# Substitutions in a nanobody against a Pseudomonas WbqC family protein

The surface covered by this nanobody, on a WbqC family protein from Pseudomonas, consisted largely of loops, with contributions from helices and strands. It mixed aromatic and aliphatic side chains with polar and charged ones.

Target sequence: MSQALTLKVCAPATDQQRRIALMQPYLLPYLGYFQLIAAVDCFVIYDNVQFIKNGWIERNRYLLGQEPKWFRVSLTKGSHTEQIMEKRIAETFDPGDILNKLSFAYRRAPHAPRMLAWLEALLVEPASSIAELNERILRACCSLIGLQTPIIRSSDLSICSDSRAQGRVLEVVQACAGTRYLNPFNGAHLYQAEAFQQAGICLELLKATLPDYRQGDGEQPFVPGLSILDALMYNDAQVVGAWAKQGEIVRA

Starting nanobody: EVQLVESGGGLVQPGGSLTLSCAASGFTFSGNRTAWYRQAPGKKRELVAFIDMFDITEYMDSVKGRFTISRDNAKNSVYLQMNSLRAEDTAVYYCAAYFHDFGERSWGQGTLVTVSS

Co-folded model of the target and the binder:
Amino acid sequence: MSQALTLKVCAPATDQQRRIALMQPYLLPYLGYFQLIAAVDCFVIYDNVQFIKNGWIERNRYLLGQEPKWFRVSLTKGSHTEQIMEKRIAETFDPGDILNKLSFAYRRAPHAPRMLAWLEALLVEPASSIAELNERILRACCSLIGLQTPIIRSSDLSICSDSRAQGRVLEVVQACAGTRYLNPFNGAHLYQAEAFQQAGICLELLKATLPDYRQGDGEQPFVPGLSILDALMYNDAQVVGAWAKQGEIVRA
Amino acid sequence: EVQLVESGGGLVQPGGSLTLSCAASGFTFSGNRTAWYRQAPGKKRELVAFIDMFDITEYMDSVKGRFTISRDNAKNSVYLQMNSLRAEDTAVYYCAAYFHDFGERSWGQGTLVTVSS
Repeated sequence: MSQALTLKVCAPATDQQRRIALMQPYLLPYLGYFQLIAAVDCFVIYDNVQFIKNGWIERNRYLLGQEPKWFRVSLTKGSHTEQIMEKRIAETFDPGDILNKLSFAYRRAPHAPRMLAWLEALLVEPASSIAELNERILRACCSLIGLQTPIIRSSDLSICSDSRAQGRVLEVVQACAGTRYLNPFNGAHLYQAEAFQQAGICLELLKATLPDYRQGDGEQPFVPGLSILDALMYNDAQVVGAWAKQGEIVRA
Repeated sequence: EVQLVESGGGLVQPGGSLTLSCAASGFTFSGNRTAWYRQAPGKKRELVAFIDMFDITEYMDSVKGRFTISRDNAKNSVYLQMNSLRAEDTAVYYCAAYFHDFGERSWGQGTLVTVSS
């Protein structure tokens, strides 16, 4: 028989359903990243893939006036084949470079003193790699805003294949005993729902719900696409935590 | 399968203008980060401009004010408008799509821009 089966999206929710997300370890990522963390039963840090410069791993954005600007952790030079977990922080990296930029940009923000002290404590502690630093900061953000989702590293999973792309994602979800895989909505075109269904995994998409909170003096249009630090500079951590629990999960 | 096709390169005199195009199949530029890179002979590929999911753009310093990246969602295309071209802009220009979910980047074949008298 050669009839195509009608694809069955996800089984109805049960106590045994386990939702997994997999993301590279971004530096102080935007609020939507935390919406993904909040929505899953286990969040996997994808640290054993190639490091690509000028993404979101070693840098992120803050707001100076009306202009998005970068802050950056300096990294060692190395092979272009290095994985994120292997990428080391340069000895020349000065946390003051980040902290001074943020102190000036957010000098009138109500939560800046607390957030600068919090960030300083995280940046001055030595880390063996950018992945370790980013994991530390991700966990600290989650604690600050009240997210308790378990976080693990993909490099700690026992995956022996050399699979890539969608195949690797499926293996990670299976290694976590996952039955649902939640991906950001704007990555949907990368995946074939049929392949997930064949593996017994429901592919789901998160539509981020990103508030236009007051920035600066509140008189100018909202500037999106910034580090969660921007939100935390202007809003109580509990409010940001409530926003992190928003978002709409849709079937792929 | 993702395919990116650059076009619009050519020979142009200093001070001239060109518009590069990147068309995609199997990938959607709307709501995603894309970039233009370039590679001069004997040099490493370097980031020229990018546009992210929020339409925030960034440019390398030497092209600011001369180059403009843009996106046309209806045509699923990304453009690089290059004005006031200089000899040092001579390079093969590449469109890049970021697959951060997979830890990969996909490239087009490149389009040659030559700025010469």

Every structure and outcome came from a model's assessment of the predicted interface, and none was measured. Numbering ran sequentially along each chain, without an antibody scheme. Substitutions fell in the binder's recognition loops, CDR1 to CDR3, and each variant was built on the running best and compared with it.

## T28I

Binder T28, in CDR1, had no assignable contacts, because the starting nanobody could not be placed reliably. With isoleucine, the variant ranked better and became the running best. I28 lay against target H189 and hydrogen-bonded to it through its backbone. The larger nonpolar side chain probably suited the histidine ring.

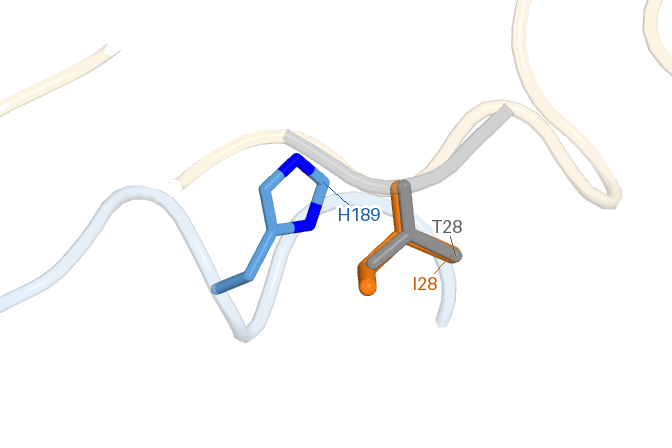
T28I beside target H189, with the old side chain gray, the new one orange and target residues blue. Only one of the repeated predictions is pictured each time, with dashes for its possible hydrogen bonds; the discussion ignores those that don't recur across predictions.

## D52S

In CDR2, binder D52 touched target W56 and formed a salt bridge with target R61. Serine was predicted to be highly damaging. No reliable pose remained, suggesting that this design depended on a charge pair that neutral serine could not supply.

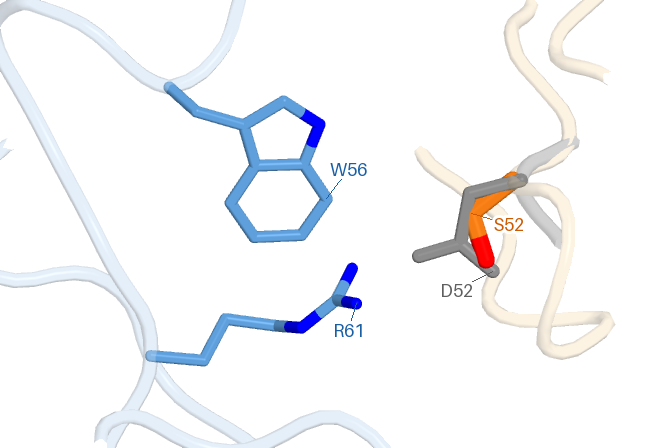
D52S overlaid on the earlier pose, with target W56 and R61.

## F54L/H100A

Binder F54, in CDR2, rested against target Y30, L210, P224 and G225, while the backbone of H100, in CDR3, hydrogen-bonded to target Q24. The calculation strongly favored the pair, and both were carried forward.

L54 now met target W56, and A100 kept the backbone bond. Binder N32 gained a hydrogen bond to target H189, and binder R33 reached target I52 and the backbone of K53. Bonds from binder G31 and N32 to target N186 disappeared, as did the D52 salt bridge. Smaller side chains may have let the loops settle differently, though neither substitution was tested alone.

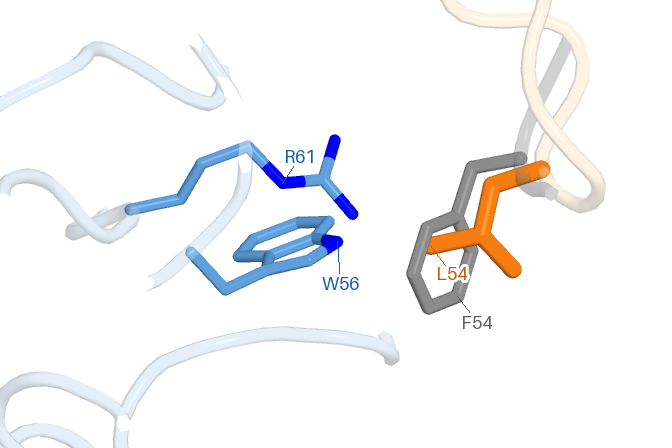
F54L with target W56 and R61, the old binder overlaid on the new pose.

## N32Q/M53R/L54F

Binder N32, in CDR1, hydrogen-bonded to target H189. In CDR2, M53 had no consistent partner and L54 touched target W56. This variant ranked far worse and could not be placed with confidence. All three side chains grew, so crowding was plausible, but their effects were not separable here.

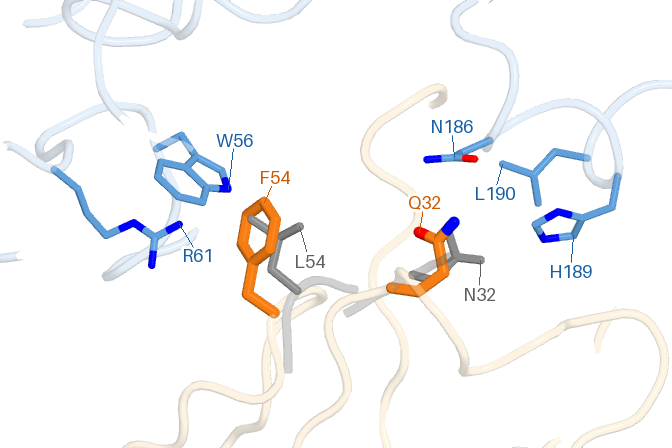
L54F and N32Q with target W56, R61, N186, H189 and L190.

## N32Q/L54F

The same binder residues facing target H189 and W56 were replaced, this time keeping M53. By the model, the variant was less likely to bind.

Q32 lost the hydrogen bond and only grazed target N186, H189 and L190, while F54 contacted target W56 and G225. Gains at binder I28, E104 and R105 did not compensate. Glutamine's extra length may have misplaced its amide, although phenylalanine could also have contributed.

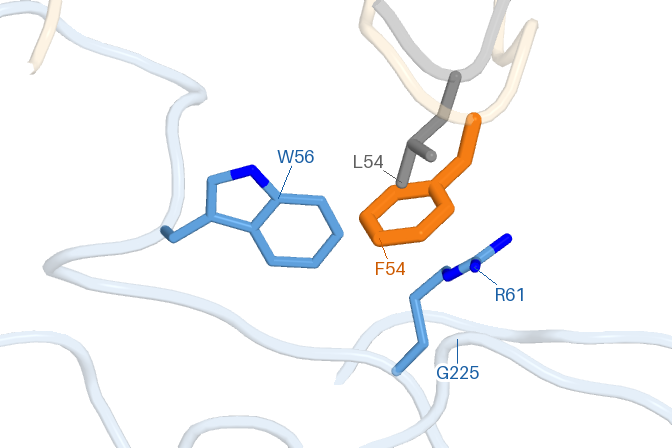
L54F with target W56, R61 and G225.

## N32Q/M53R

Here binder N32, the partner of target H189, changed together with the unengaged M53. The calculation strongly disfavored the combination. It yielded no dependable pose, so retaining L54 was not enough to preserve the interface.

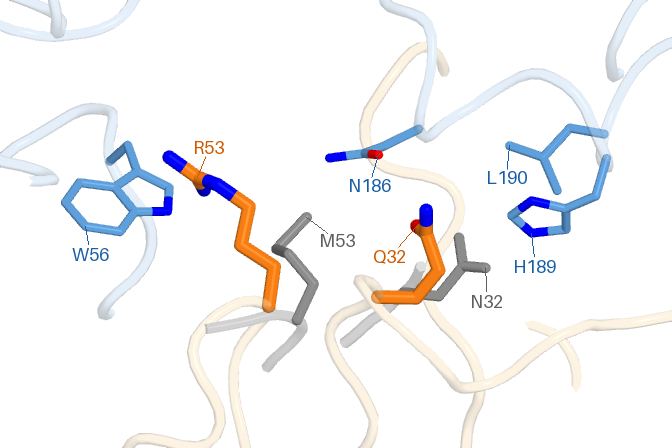
M53R and N32Q overlaid on the earlier pose, with target W56, N186, H189 and L190.

## I28T/A100H

Binder I28, against target H189, and A100, bonded to target Q24, returned to their starting identities. The variant ranked far worse, and its placement became uncertain. Lost nonpolar contact at 28, renewed bulk at 100, or both could have been responsible.

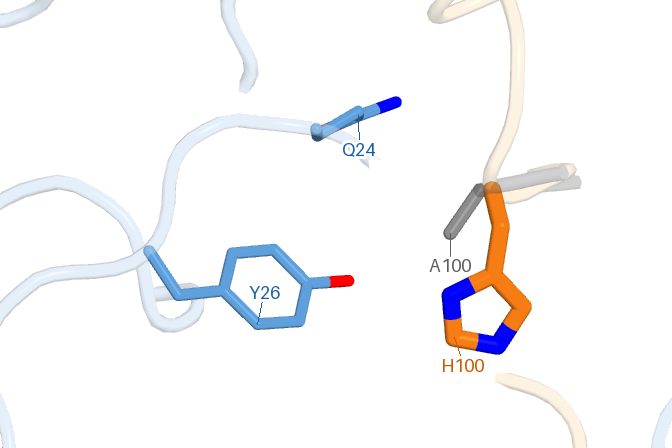
A100H overlaid on the earlier pose, with target Q24 and Y26.

## M53R

Binder M53, which lacked a lasting target contact, was now replaced alone. Arginine was predicted to be severely damaging, leaving no reliable pose. This substitution could therefore have accounted for both earlier losses that included it, though the contacts did not explain why.

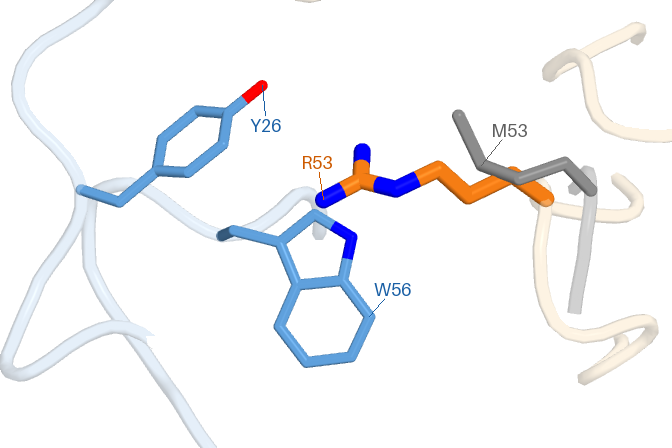
M53R overlaid on the earlier pose, with target Y26 and W56.

## D101I

In CDR3, binder D101 hydrogen-bonded to target N183 and Y191 and lay against L190 and Y191. Isoleucine ranked worse. It still touched Y191, and binder E104 gained contact with target A165, but the hydrogen bonds were gone. This site apparently preferred a side chain able to accept them.

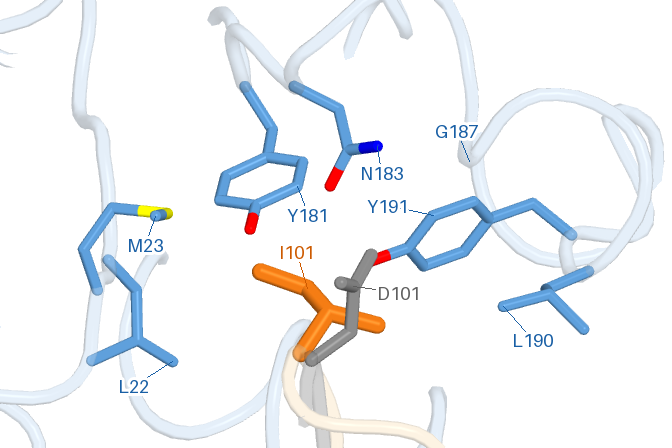
D101I among target residues including N183, G187, L190 and Y191.

## F29V/M53R/R105T

Neither binder F29, in CDR1, nor M53 engaged the target steadily, and R105, in CDR3, only brushed target Q50. The combination was predicted to be advantageous and became the running best.

T105 hydrogen-bonded to Q50 through both backbone and side chain, V29 remained unengaged, and R53 skimmed target N186. Threonine's short, hydroxyl-bearing side chain offered the most visible explanation, but it was not isolated. The harm from M53R evidently depended on the surrounding sequence.

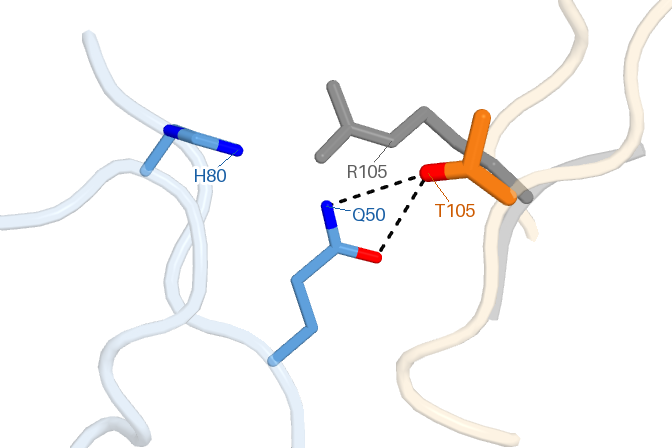
R105T with target Q50 and H80.

## E58Y/T105I

Binder E58, in CDR2, hydrogen-bonded to target N54 and formed a salt bridge with R59, while binder T105 held target Q50. The model made this variant far less likely to bind.

Y58 scarcely reached N54, and I105 leaned on target I52. Binder Y98 and G103 lost their bonds to the Q50 backbone, and binder R33 left I52, although binder E104 gained target A165. Removing polar anchors probably loosened neighboring contacts too.

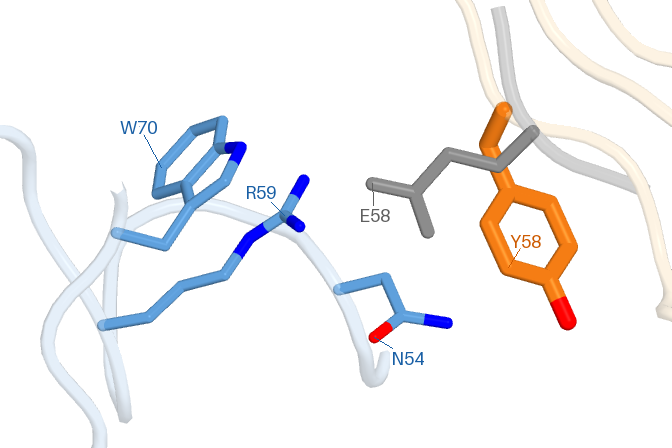
E58Y with target N54, R59 and W70.

## I28Y/R33T/F102N

In CDR1, binder I28 touched target H189, and R33 engaged target I52 and the backbones of K53 and N54. Binder F102, in CDR3, nestled among target A165, Q166, V169, L190 and Y191. The variant ranked far worse.

The nanobody adopted a different pose, with Y28 against target W56 and W70, T33 against target L190, and N102 without a stable partner. Losing the aromatic ring from a largely nonpolar patch was one plausible cause among the three.

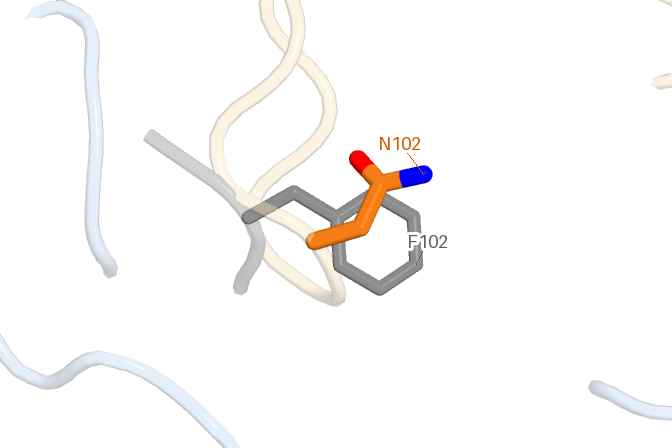
F102N, the old binder overlaid on the new pose, with no target residue near enough to draw.

## L54V/G103F

Binder L54 touched target W56, and G103, in CDR3, shared a backbone-to-backbone hydrogen bond with target Q50. The pair was heavily disfavored by the calculation, and no trustworthy pose emerged. Phenylalanine may have blocked the close approach that glycine allowed, while the shorter valine may have reached W56 poorly.

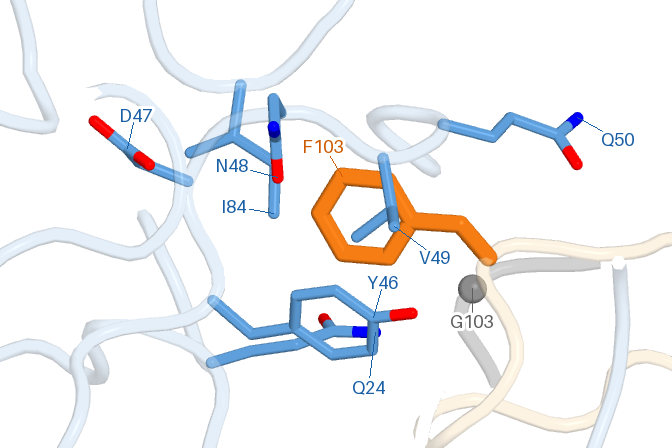
G103F overlaid on the earlier pose, with target residues including Q24, Y46, V49 and Q50.

## I56Y

Binder I56, in CDR2, sat against target W56 and W70. Tyrosine ranked worse. It touched and hydrogen-bonded to target R61 instead, apparently a poor exchange for nonpolar contact with the tryptophans.

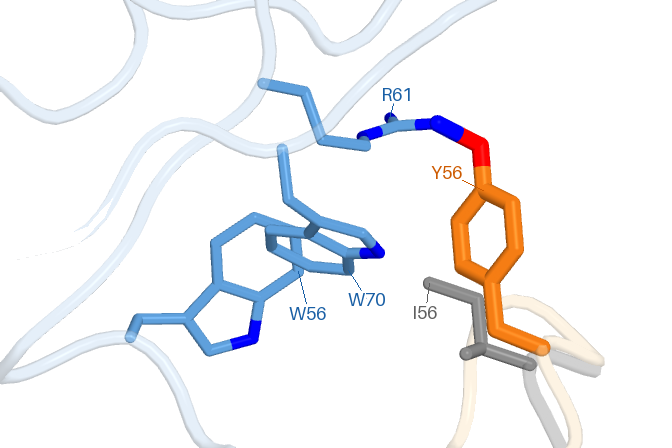
I56Y with target W56, R61 and W70.

## T28I/F29V/M53R/F54L/H100A/R105T

The overall best design carried these six substitutions. It ranked far better than the start and had a confidently predicted interface.

Final nanobody: EVQLVESGGGLVQPGGSLTLSCAASGFIVSGNRTAWYRQAPGKKRELVAFIDRLDITEYMDSVKGRFTISRDNAKNSVYLQMNSLRAEDTAVYYCAAYFADFGETSWGQGTLVTVSS

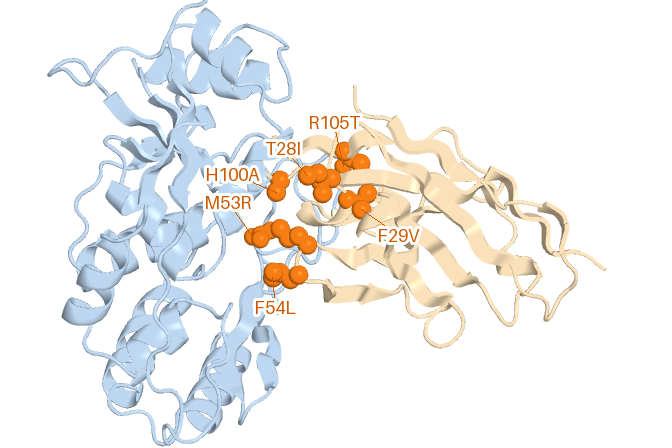
The whole final complex, with the target pale blue, the binder pale orange and side chains differing from the start as orange spheres.

## What this target wanted from a binder

The predictions favored a CDR3 combining nonpolar packing with hydrogen bonds. Aromatic binder F99 and F102 covered the patch around target L190, while binder D101 accepted bonds from target N183 and Y191. Binder Y98, G103 and the small, polar T105 held target Q50, and compact A100 bonded to target Q24 through its backbone.

Elsewhere, the favored designs placed aliphatic side chains against target rings: I28 on H189, L54 on W56, and I56 on W56 and W70. Polar support came from binder N32 at target H189, binder R33 along the backbone of target K53 and N54, and acidic binder E58 opposite target R59.

The predictions argued most directly against isoleucine at binder position 101, tyrosine at 56, serine at 52 while its salt bridge was present, and M53R without its accompanying substitutions. Combined variants also cautioned against enlarging positions 32, 54, 100 or 103, removing the polar anchors at 58 and 105, or giving up the ring at 102.